The target was a bacterial ASCH domain-containing protein: MAIISFAKTLKEYKAGIKFCTRRDWAYRQFKMWRQFWFDGKITHDAYDKSPRNGGIKIGEFELTCKPYREYLWEMPLSDLKLEGGMCNTFPEFCELIGKKPHEIVTVIRFNPLPEVKP

The starting binder was an antibody Fv: VH: QVQLQESGGGLVNLGGSMTLSCVASGFTSDDAVESWVRQTPEKTLELVAAIISDLGVTYYPDTLKGRVTISRDNAKKTLYLQMSSLNFEDTALYYCARSQHRKTPMHYWGQGTTVTVSS VL: DIELTQSPPSLPVSLGDQVSISCRSSQSLLVPGIPVRLHWYLQKPGQSPKLVIYKVSNRFSGVPDRFSGSGSGTDFTLKISRVAAEDLGLYFCSQSPGLLLTFGSGTKLEIK

Backbone model:
């Protein structure tokens, strides 16, 4: 069981419309997540921010494919919607996540399972 | 079937301008890298320009920046190359090339159109 | 900028020979977690380049199994186990992480 924090896309995660995320992870962290997939450990915890900074669990998510790395400009245009739909263009998305098109990112694809509040 | 056909080559004056066209047919998606690659008389292959149209991303080699433009008309399925300030080093066979997917190599190539720069 | 240098620039052969063509990159093409995007093309006289090998070692569809590719980091090799007449022409290696296309210097495979 591991965690991902959705601080920049919290509303989109909670609305159940975020199905992927792009992270600037070191190779070791990428390999760890890839190993979770191959071990069948697909359900993980979603947090609103880092637990070290007082973050709380806001639900879970289930991996839908193995984690992979790619150059950011290899992003399919349809992923603008799957990232949460907060950006209408690829340049806006690059600016939102603070990454340039030539940078390498880890892509995590998932089904969101946000906590339902009474 | 998948086809790429270049046109617009020919003889151009030193310092002049040109526009090359590449018509694509038989493709089912816009999920590709499209490029202009030229082959010099010495048979060297050089990237001239590349585009990922749906992302709005273009690339030009530093040596060509400022005098080349790549663009795509999606309705006509046509890729364009505009070049200005032509010099003798621009004499080449210009290919239109396209990948199957943005992560795959240039698999589809046209037959090329020859540009000759003369004084 | 990445430069790809091929050797030899010209390779005279007899049909049936086993041959190797080298491609050397000025910088490592290894990016951990991403397949190395080093490819090989054959250009026959009067024709456009045709893809032979992609991602170092994968034969493209319809390419005979006498073609193989290998290598890592900066050094890559294309091998042809028994050269046929249809294999003659100009070979290029290429690397292409998206829009950043570069081509090797070329190797001409020709009859002695």
């Amino acid at each position: 069981m591991a965690i991902i924090s959705f601080a920049k896309t919290l509303k989109e995660y909670k609305a159940g419309i975020k199905f992927c995320t792009r992270r600037d992870w070191a190779y070791r962290q990428f390999k760890m997540w890839r190993q979770f997939w191959f071990d069948g450990k697909i359900t993980h915890d979603a947090y609103d921010k880092s637990p070290r900074n007082g973050g709380i669990k806001i639900g879970e998510f289930e991996l839908t494919c193995k984690p992979y790395r790619e150059y950011l400009w290899e992003m399919p245009l349809s992923d603008l919607k799957l990232e949460g739909g907060m950006c209408n263009t690829f340049p806006e998305f690059c600016e939102l996540i603070g990454k340039k098109p030539h940078e390498i990112v880890t892509v995590i694809r998932f089904n969101p399972l946000p906590e339902v509040k009474p | 079937q998948v086809q790429l056909q270049e046109s617009g080559g020919g003889l151009v004056n030193l310092g002049g301008s040109m526009t090359l066209s590449c018509v694509a047919s038989g493709f089912t998606s816009d999920d590709a890298v499209e490029s202009w690659v030229r082959q010099t008389p010495e048979k060297t292959l050089e990237l001239v320009a590349a585009i990922i149209s749906d992302l709005g991303v273009t690339y030009y080699p530093d040596t060509l920046k400022g005098r080349v433009t790549i663009s795509r008309d999606n309705a006509k399925k046509t890729l364009y190359l505009q070049m200005s300030s032509l010099n003798f080093e621009d004499t080449a066979l210009y290919y239109c090339a396209r990948s199957q997917h943005r992560k795959t190599p240039m698999h589809y190539w046209g037959q090329g159109t020859t540009v000759t720069v003369s004084s | 900028d990445i430069e790809l240098t091929q050797s030899p620039p010209s390779l005279p052969v007899s049909l049936g020979d086993q041959v190797s063509i080298s491609c050397r990159s000025s910088q490592s093409l290894l990016v951990p977690g991403i397949p190395v995007r080093l490819h090989w093309y054959l250009q026959k006289p009067g024709q456009s380049p045709k893809l032979v090998i992609y991602k170092v070692s994968n034969r493209f569809s319809g390419v005979p199994d006498r073609f193989s590719g290998s290598g890592s980091g900066t050094d890559f090799t294309l091998k042809i186990s028994r050269v046929a007449a249809e294999d003659l022409g100009l070979y290029f290696c290429s690397q292409s992480p998206g829009l950043l296309l570069t081509f090797g210097s070329g190797t001409k495979l020709e009859i002695k």

The site centred on target residues Tyr68 to Ser78, which include the aromatic Tyr71 and Trp73, the acidic Glu70 and Glu74, and the nonpolar Met75, Pro76 and Leu77. Tyr27, Phe30, Phe90, Pro101, His102 and Ile104 completed it. Target residues carry no prefix, whereas H: and L: mark the binder's heavy and light chains, each numbered sequentially. All structures and outcomes were computed predictions, and none came from an assay. Each candidate was made from, and compared with, the best design so far, termed the baseline.

The first candidate carried L:p.Pro97Gln, at a CDR-L3 proline that rested against Tyr71. Predicted binding was essentially unchanged, and the substitution was not kept. The glutamine formed a backbone hydrogen bond to Tyr71, which may have offset the lost packing.

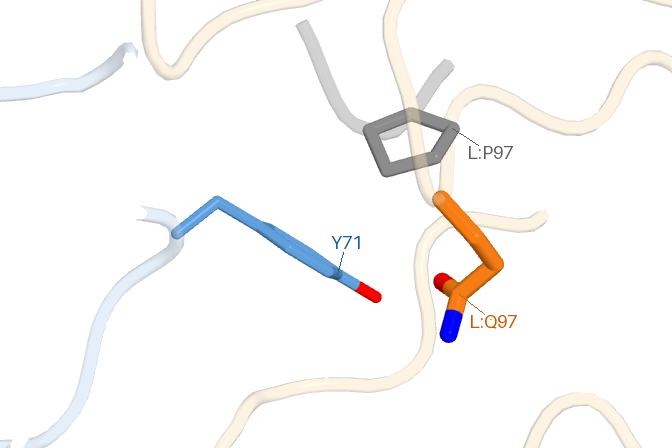
L:p.Pro97Gln beside Tyr71, with the old side chain in gray, the new one in orange and target residues in blue. Dashes in these pictures mark polar contacts in a single prediction; the text follows the consensus of the predictions, so the two can differ.

H:p.Asp31Glu lengthened a CDR-H1 aspartate that had no stable contact with the target. The result was a predicted gain, and this candidate became the baseline. The glutamate grazed Pro76 and Leu77, while H:Asp54 lost its packing against Leu77. The extra methylene probably brought the target loop within reach, although such light contacts explain the gain only in part.

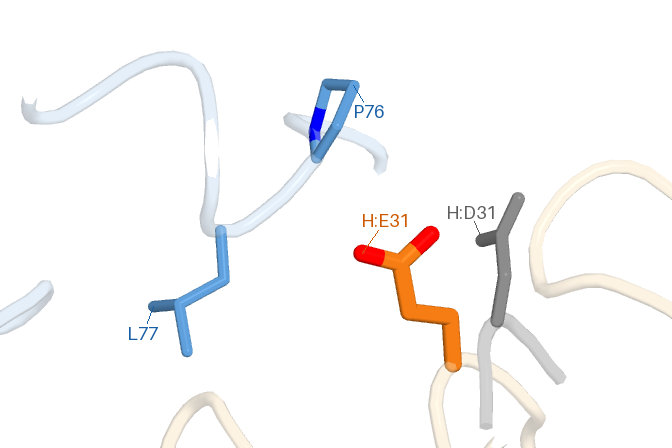
H:p.Asp31Glu with target Pro76 and Leu77.

H:p.Ile52Trp + H:p.Leu55Asp + L:p.Pro97Glu altered the proline on Tyr71 and two CDR-H2 residues: H:Ile52 lay against Trp73, and H:Leu55 against Trp73, Leu77 and Phe90. The modelled interface deteriorated sharply, and the set was discarded. H:Trp52 still met Trp73 and L:Glu97 hydrogen-bonded to Tyr71, but H:Asp55 exchanged its hydrophobic partners for Pro91, and H:Val57 lost Phe90. Placing a carboxylate at a nonpolar patch was a plausible cause, though it was not tested alone.

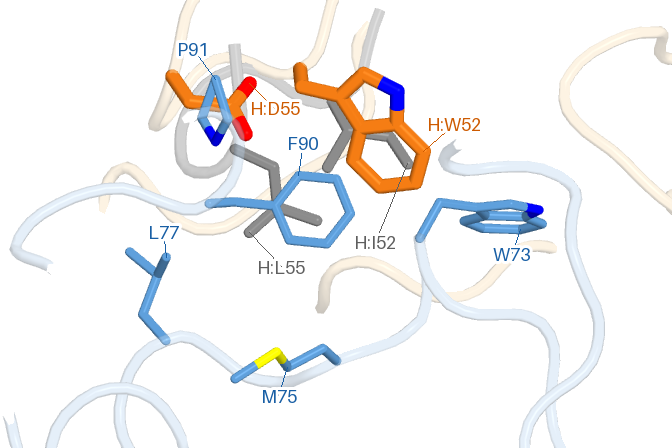
H:p.Leu55Asp + H:p.Ile52Trp among Trp73, Met75, Leu77, Phe90 and Pro91.

In H:p.Val33Ala + H:p.Asp54Pro + L:p.Gly98Arg, the valine had packed against Trp73, while the aspartate and glycine had only brushed Leu77 and Trp73, respectively. This candidate was predicted to bind worse and was dropped. H:Pro54 met Leu77 and L:Arg98 met Tyr71, but H:Ala33 made no lasting contact, and H:Arg102 lost its Trp73 packing and its bond to the Met75 backbone. Reduced coverage of Trp73 may have outweighed the additions.

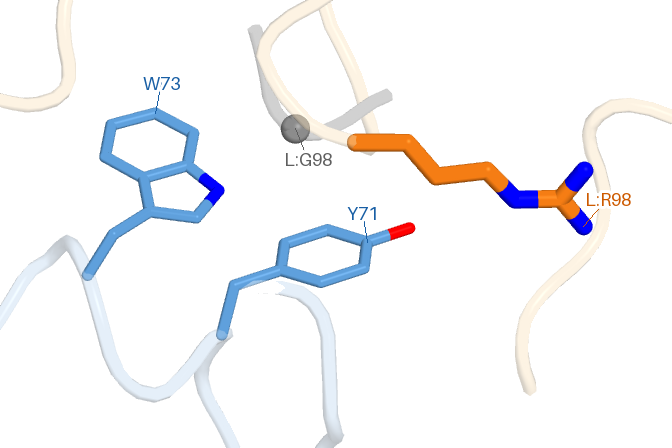
L:p.Gly98Arg near Tyr71 and Trp73.

The next candidate was H:p.Ser53Ala + H:p.Arg102Lys + L:p.Leu99Ile. The serine had no regular partner, the leucine touched Trp73, and the CDR-H3 arginine lay along Trp73 and Glu74 while hydrogen-bonding to the Trp73 and Met75 backbones. The modelled interface improved, and all three substitutions entered the baseline. H:Lys102 kept the Glu74 packing and Met75 bond, L:Ile99 was joined on Trp73 by L:Leu100, and H:Ala53 stayed clear of the target. Lysine's smaller charged group perhaps fitted better against the target backbone, but this candidate could not apportion the credit.

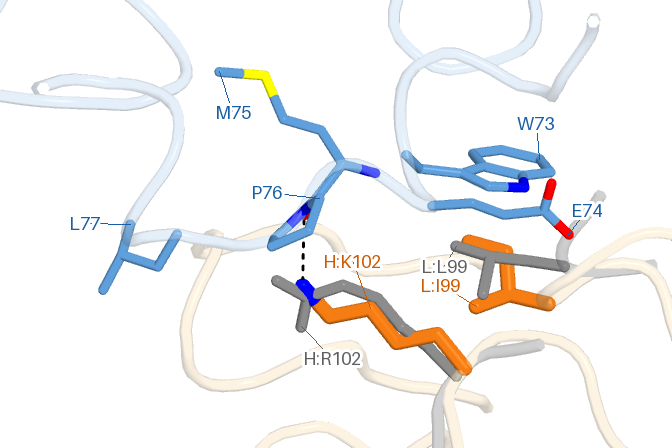
H:p.Arg102Lys + L:p.Leu99Ile along the target segment from Trp73 to Leu77.

H:p.Leu55Asn + L:p.Arg37Tyr + L:p.Gly98Arg replaced the leucine on Trp73, Leu77 and Phe90, the CDR-L1 arginine salt-bridged to Glu74, and the glycine that skirted Trp73. A large predicted loss followed, and the baseline stood. The binder could not be placed reliably, so no new contacts could be assigned. Removing a hydrophobic anchor and a charge pair together could account for the loss.

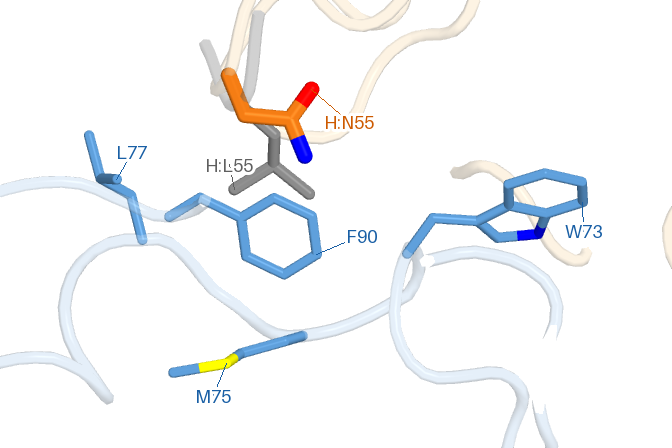
H:p.Leu55Asn, overlaid on the baseline pose, with Trp73, Met75, Leu77 and Phe90.

H:p.Ile52Val + L:p.Pro97Arg shortened the isoleucine on Trp73 and replaced the proline on Tyr71. The pair was predicted to bind better and was carried forward. H:Val52 retained Trp73, whereas L:Arg97 only skimmed Tyr71. Elsewhere, H:Val33 packed against Trp73, H:Asp54 bonded to the Leu77 backbone and L:Arg37 reached Tyr71, although L:Leu100 left Trp73. The benefit seemed to come from neighbours settling against the target, which either substitution might have allowed.

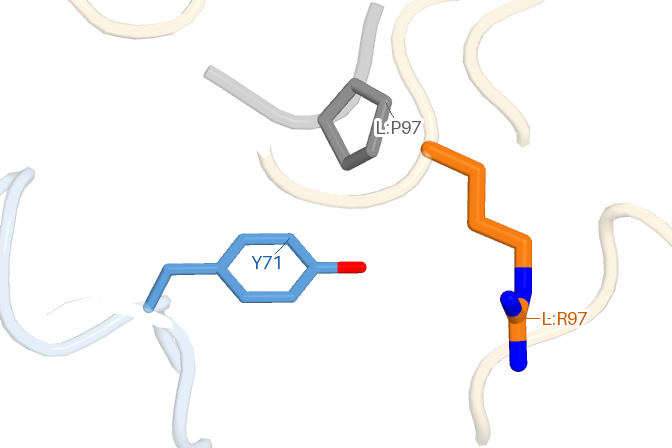
L:p.Pro97Arg next to Tyr71.

H:p.Val52Ile + H:p.Asp54Asn restored the isoleucine at Trp73 and neutralised the aspartate that both packed against and hydrogen-bonded to Leu77. This brought a predicted loss, and neither was retained. Both new residues still touched their partners, but H:Asn54 lacked the Leu77 backbone bond, which H:Glu31 now made. Either the added bulk at H:52 or the altered chemistry at H:54 could have been responsible.

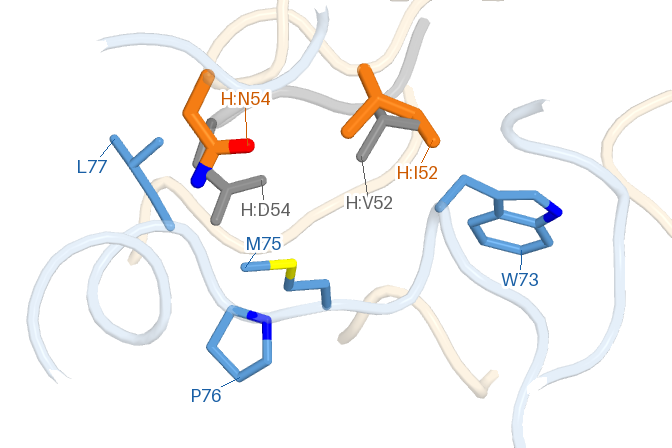
H:p.Asp54Asn + H:p.Val52Ile with Trp73, Met75, Pro76 and Leu77.

H:p.Lys102Arg reverted only the lysine that lay on Glu74 and bonded to the Met75 backbone. The modelled interface deteriorated, so lysine stayed. The arginine bonded to the backbone of Glu74 instead, and H:Glu31 lost its packing with Pro76. This isolated a preference for lysine in this background. Because arginine had reached Met75 in earlier designs, the preference probably reflected its fit with the surrounding residues.

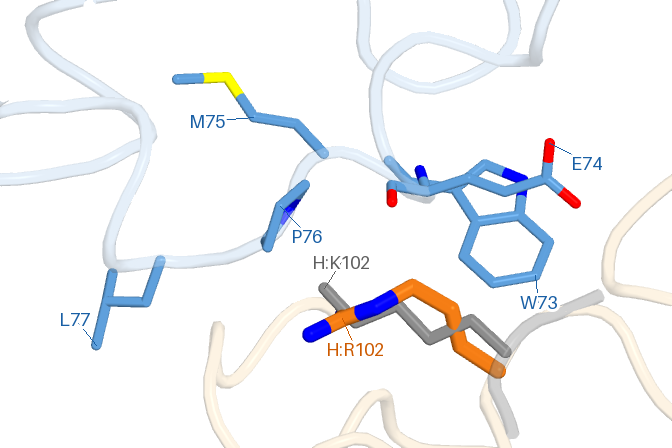
H:p.Lys102Arg facing target residues Trp73 to Leu77.

L:p.Gly98Asp added a side chain at a position that by then had no persistent target contact. There was no appreciable predicted gain or loss, and glycine remained. The aspartate hydrogen-bonded to His102 while L:Arg37 lost its packing with Tyr71, two effects that may have cancelled.

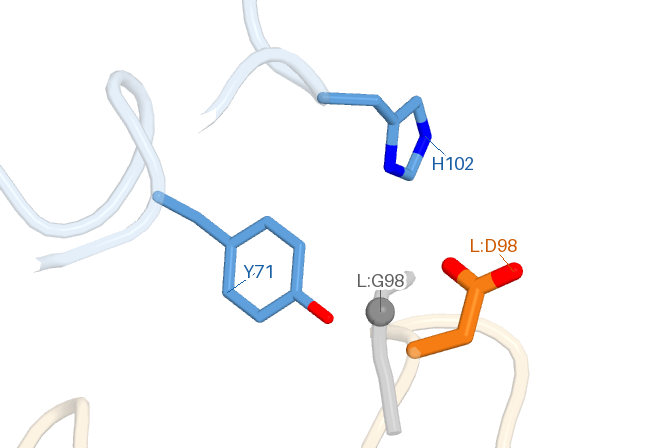
L:p.Gly98Asp with Tyr71 and His102.

L:p.Ile99Leu reverted an isoleucine that, in the current baseline, rested on His102. The candidate was predicted to bind about equally well and was not adopted. Leucine touched Trp73 instead, suggesting that either isomer could find an aromatic partner of similar value.

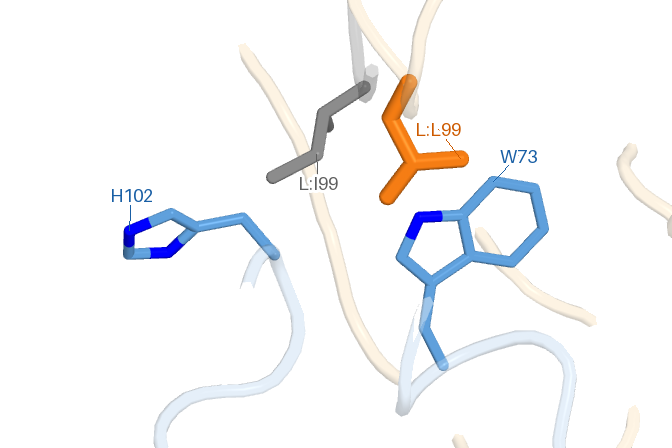
L:p.Ile99Leu with Trp73 and His102.

H:p.Glu31Leu + H:p.Asp54Phe + H:p.Tyr59His changed the glutamate on Pro76, the aspartate bonded to Leu77, and a tyrosine in marginal contact with Trp73 and Pro101. The predicted loss was large, and the set was rejected. H:Leu31 kept Pro76, but H:Phe54 scarcely reached Leu77, H:His59 had no stable contact, and the backbone bond from H:Lys102 moved from Met75 to Glu74. Disrupted hydrogen bonding along Met75 to Leu77 was a likely contributor, though no single substitution could be blamed.

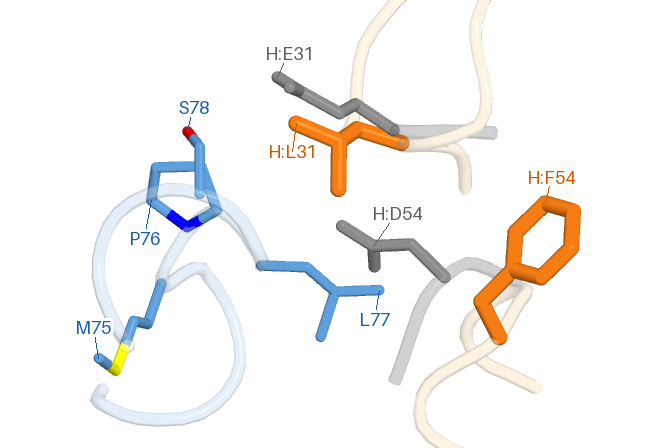
H:p.Asp54Phe + H:p.Glu31Leu beside target residues Met75 to Ser78.

L:p.Val31Leu + L:p.Arg37Lys + L:p.Gly98Val involved the valine on Ile104, the arginine engaging Tyr71 and Glu74, and the unengaged glycine. Binding was predicted to be worse, leaving the baseline in place. L:Leu31 contacted Tyr71 and Ile104, L:Lys37 kept only the salt bridge, and L:Val98 grazed Tyr71. Meanwhile L:Ile34 lost Glu70 and Tyr71. Conserving the charge was apparently not enough once packing around Tyr71 had been rearranged.

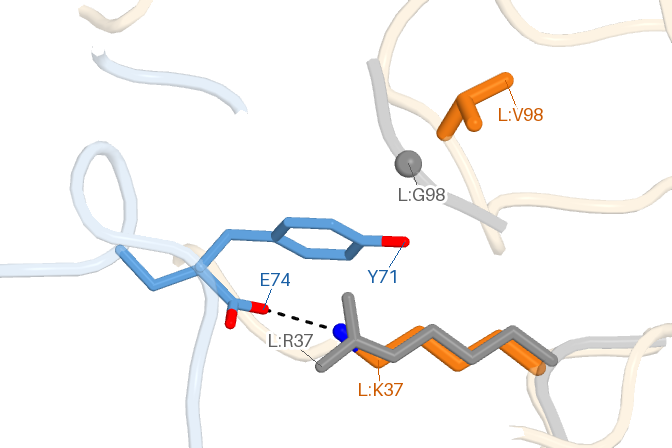
L:p.Arg37Lys + L:p.Gly98Val near Tyr71 and Glu74.

H:p.Glu31Phe + L:p.Arg37Tyr put aromatic rings in place of the glutamate on Pro76 and the arginine on Tyr71 and Glu74. The modelled interface deteriorated markedly, and both were discarded. H:Phe31 lay against Met75 and Pro76. L:Tyr37 kept Tyr71 but offered Glu74 a neutral hydrogen bond in place of the salt bridge, and H:Lys103 lost its packing with Glu70. Both candidates containing L:Tyr37 suffered large predicted losses, consistent with a need for positive charge there, although neither isolated it.

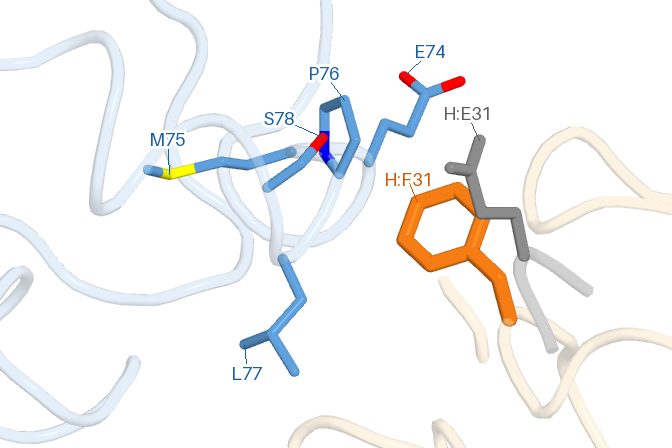
H:p.Glu31Phe alongside target residues Glu74 to Ser78.

H:p.Leu55Phe + L:p.Pro32Leu enlarged the leucine on Trp73, Leu77 and Phe90 and replaced a proline that touched Tyr27 and made a backbone hydrogen bond to Arg69. Predicted binding stayed level, and the baseline was kept. L:Leu32 reproduced the proline's contacts, and H:Phe55 added Met75 to the existing partners. H:Asp54 disengaged from Leu77, whose backbone bonded to H:Glu31 instead. The patch appeared to tolerate a larger hydrophobic residue, and the H:Asp54 bond seemed replaceable in this setting.

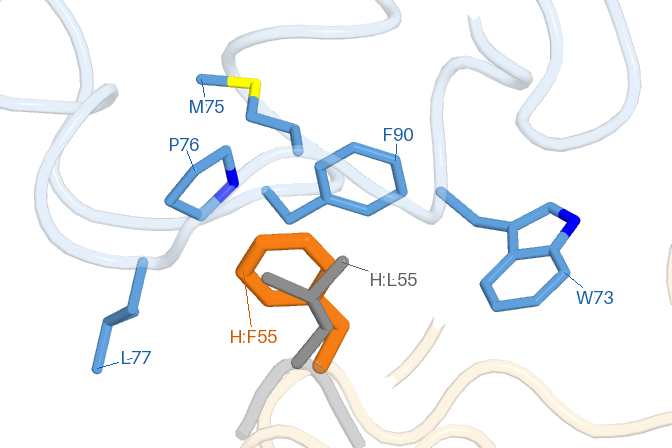
H:p.Leu55Phe among Trp73, Met75, Pro76, Leu77 and Phe90.

The best design overall carried H:p.Asp31Glu + H:p.Ile52Val + H:p.Ser53Ala + H:p.Arg102Lys + L:p.Pro97Arg + L:p.Leu99Ile. It was predicted to bind far better than the starting Fv, with a confidently modelled interface. Its sequence was: VH: QVQLQESGGGLVNLGGSMTLSCVASGFTSDEAVESWVRQTPEKTLELVAAIVADLGVTYYPDTLKGRVTISRDNAKKTLYLQMSSLNFEDTALYYCARSQHKKTPMHYWGQGTTVTVSS VL: DIELTQSPPSLPVSLGDQVSISCRSSQSLLVPGIPVRLHWYLQKPGQSPKLVIYKVSNRFSGVPDRFSGSGSGTDFTLKISRVAAEDLGLYFCSQSRGILLTFGSGTKLEIK

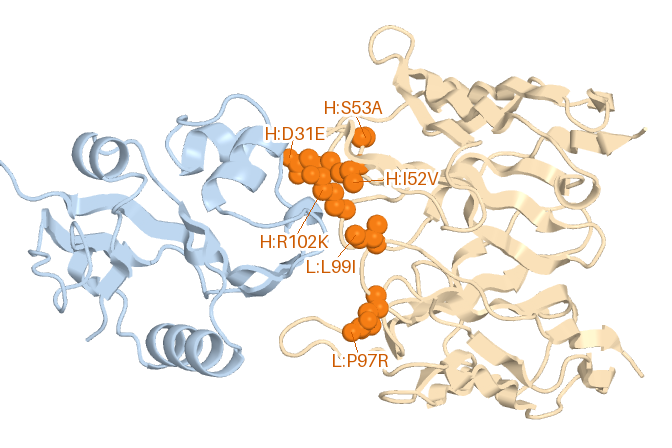
The final complex, with the target in pale blue, the binder in pale orange and side chains differing from the start as orange spheres.

Taken together, the predictions favoured nonpolar coverage of Trp73, Leu77 and Phe90, supplied by valines at H:33, H:52 and H:57 and by leucine or phenylalanine at H:55. The acidic residues were matched by positive charges, with L:Arg37 at Glu74 and H:Lys103 at Glu70, while L:Val31, L:Pro32 and L:Ile34 covered Tyr27, Arg69 to Tyr71, and Ile104. Of these, H:Val57, H:Lys103 and L:Ile34 were never varied. Along Met75 to Leu77, single substitutions supported glutamate over aspartate at H:31 and lysine over arginine at H:102, with H:Asp54 adding a bond to the target backbone. Single changes at L:97, L:98 and L:99 made little difference. On the evidence of combined substitutions only, the predictions disfavoured polar residues at H:55, replacement of L:Arg37, truncation of H:Val33, and large hydrophobic residues at H:31 or H:54.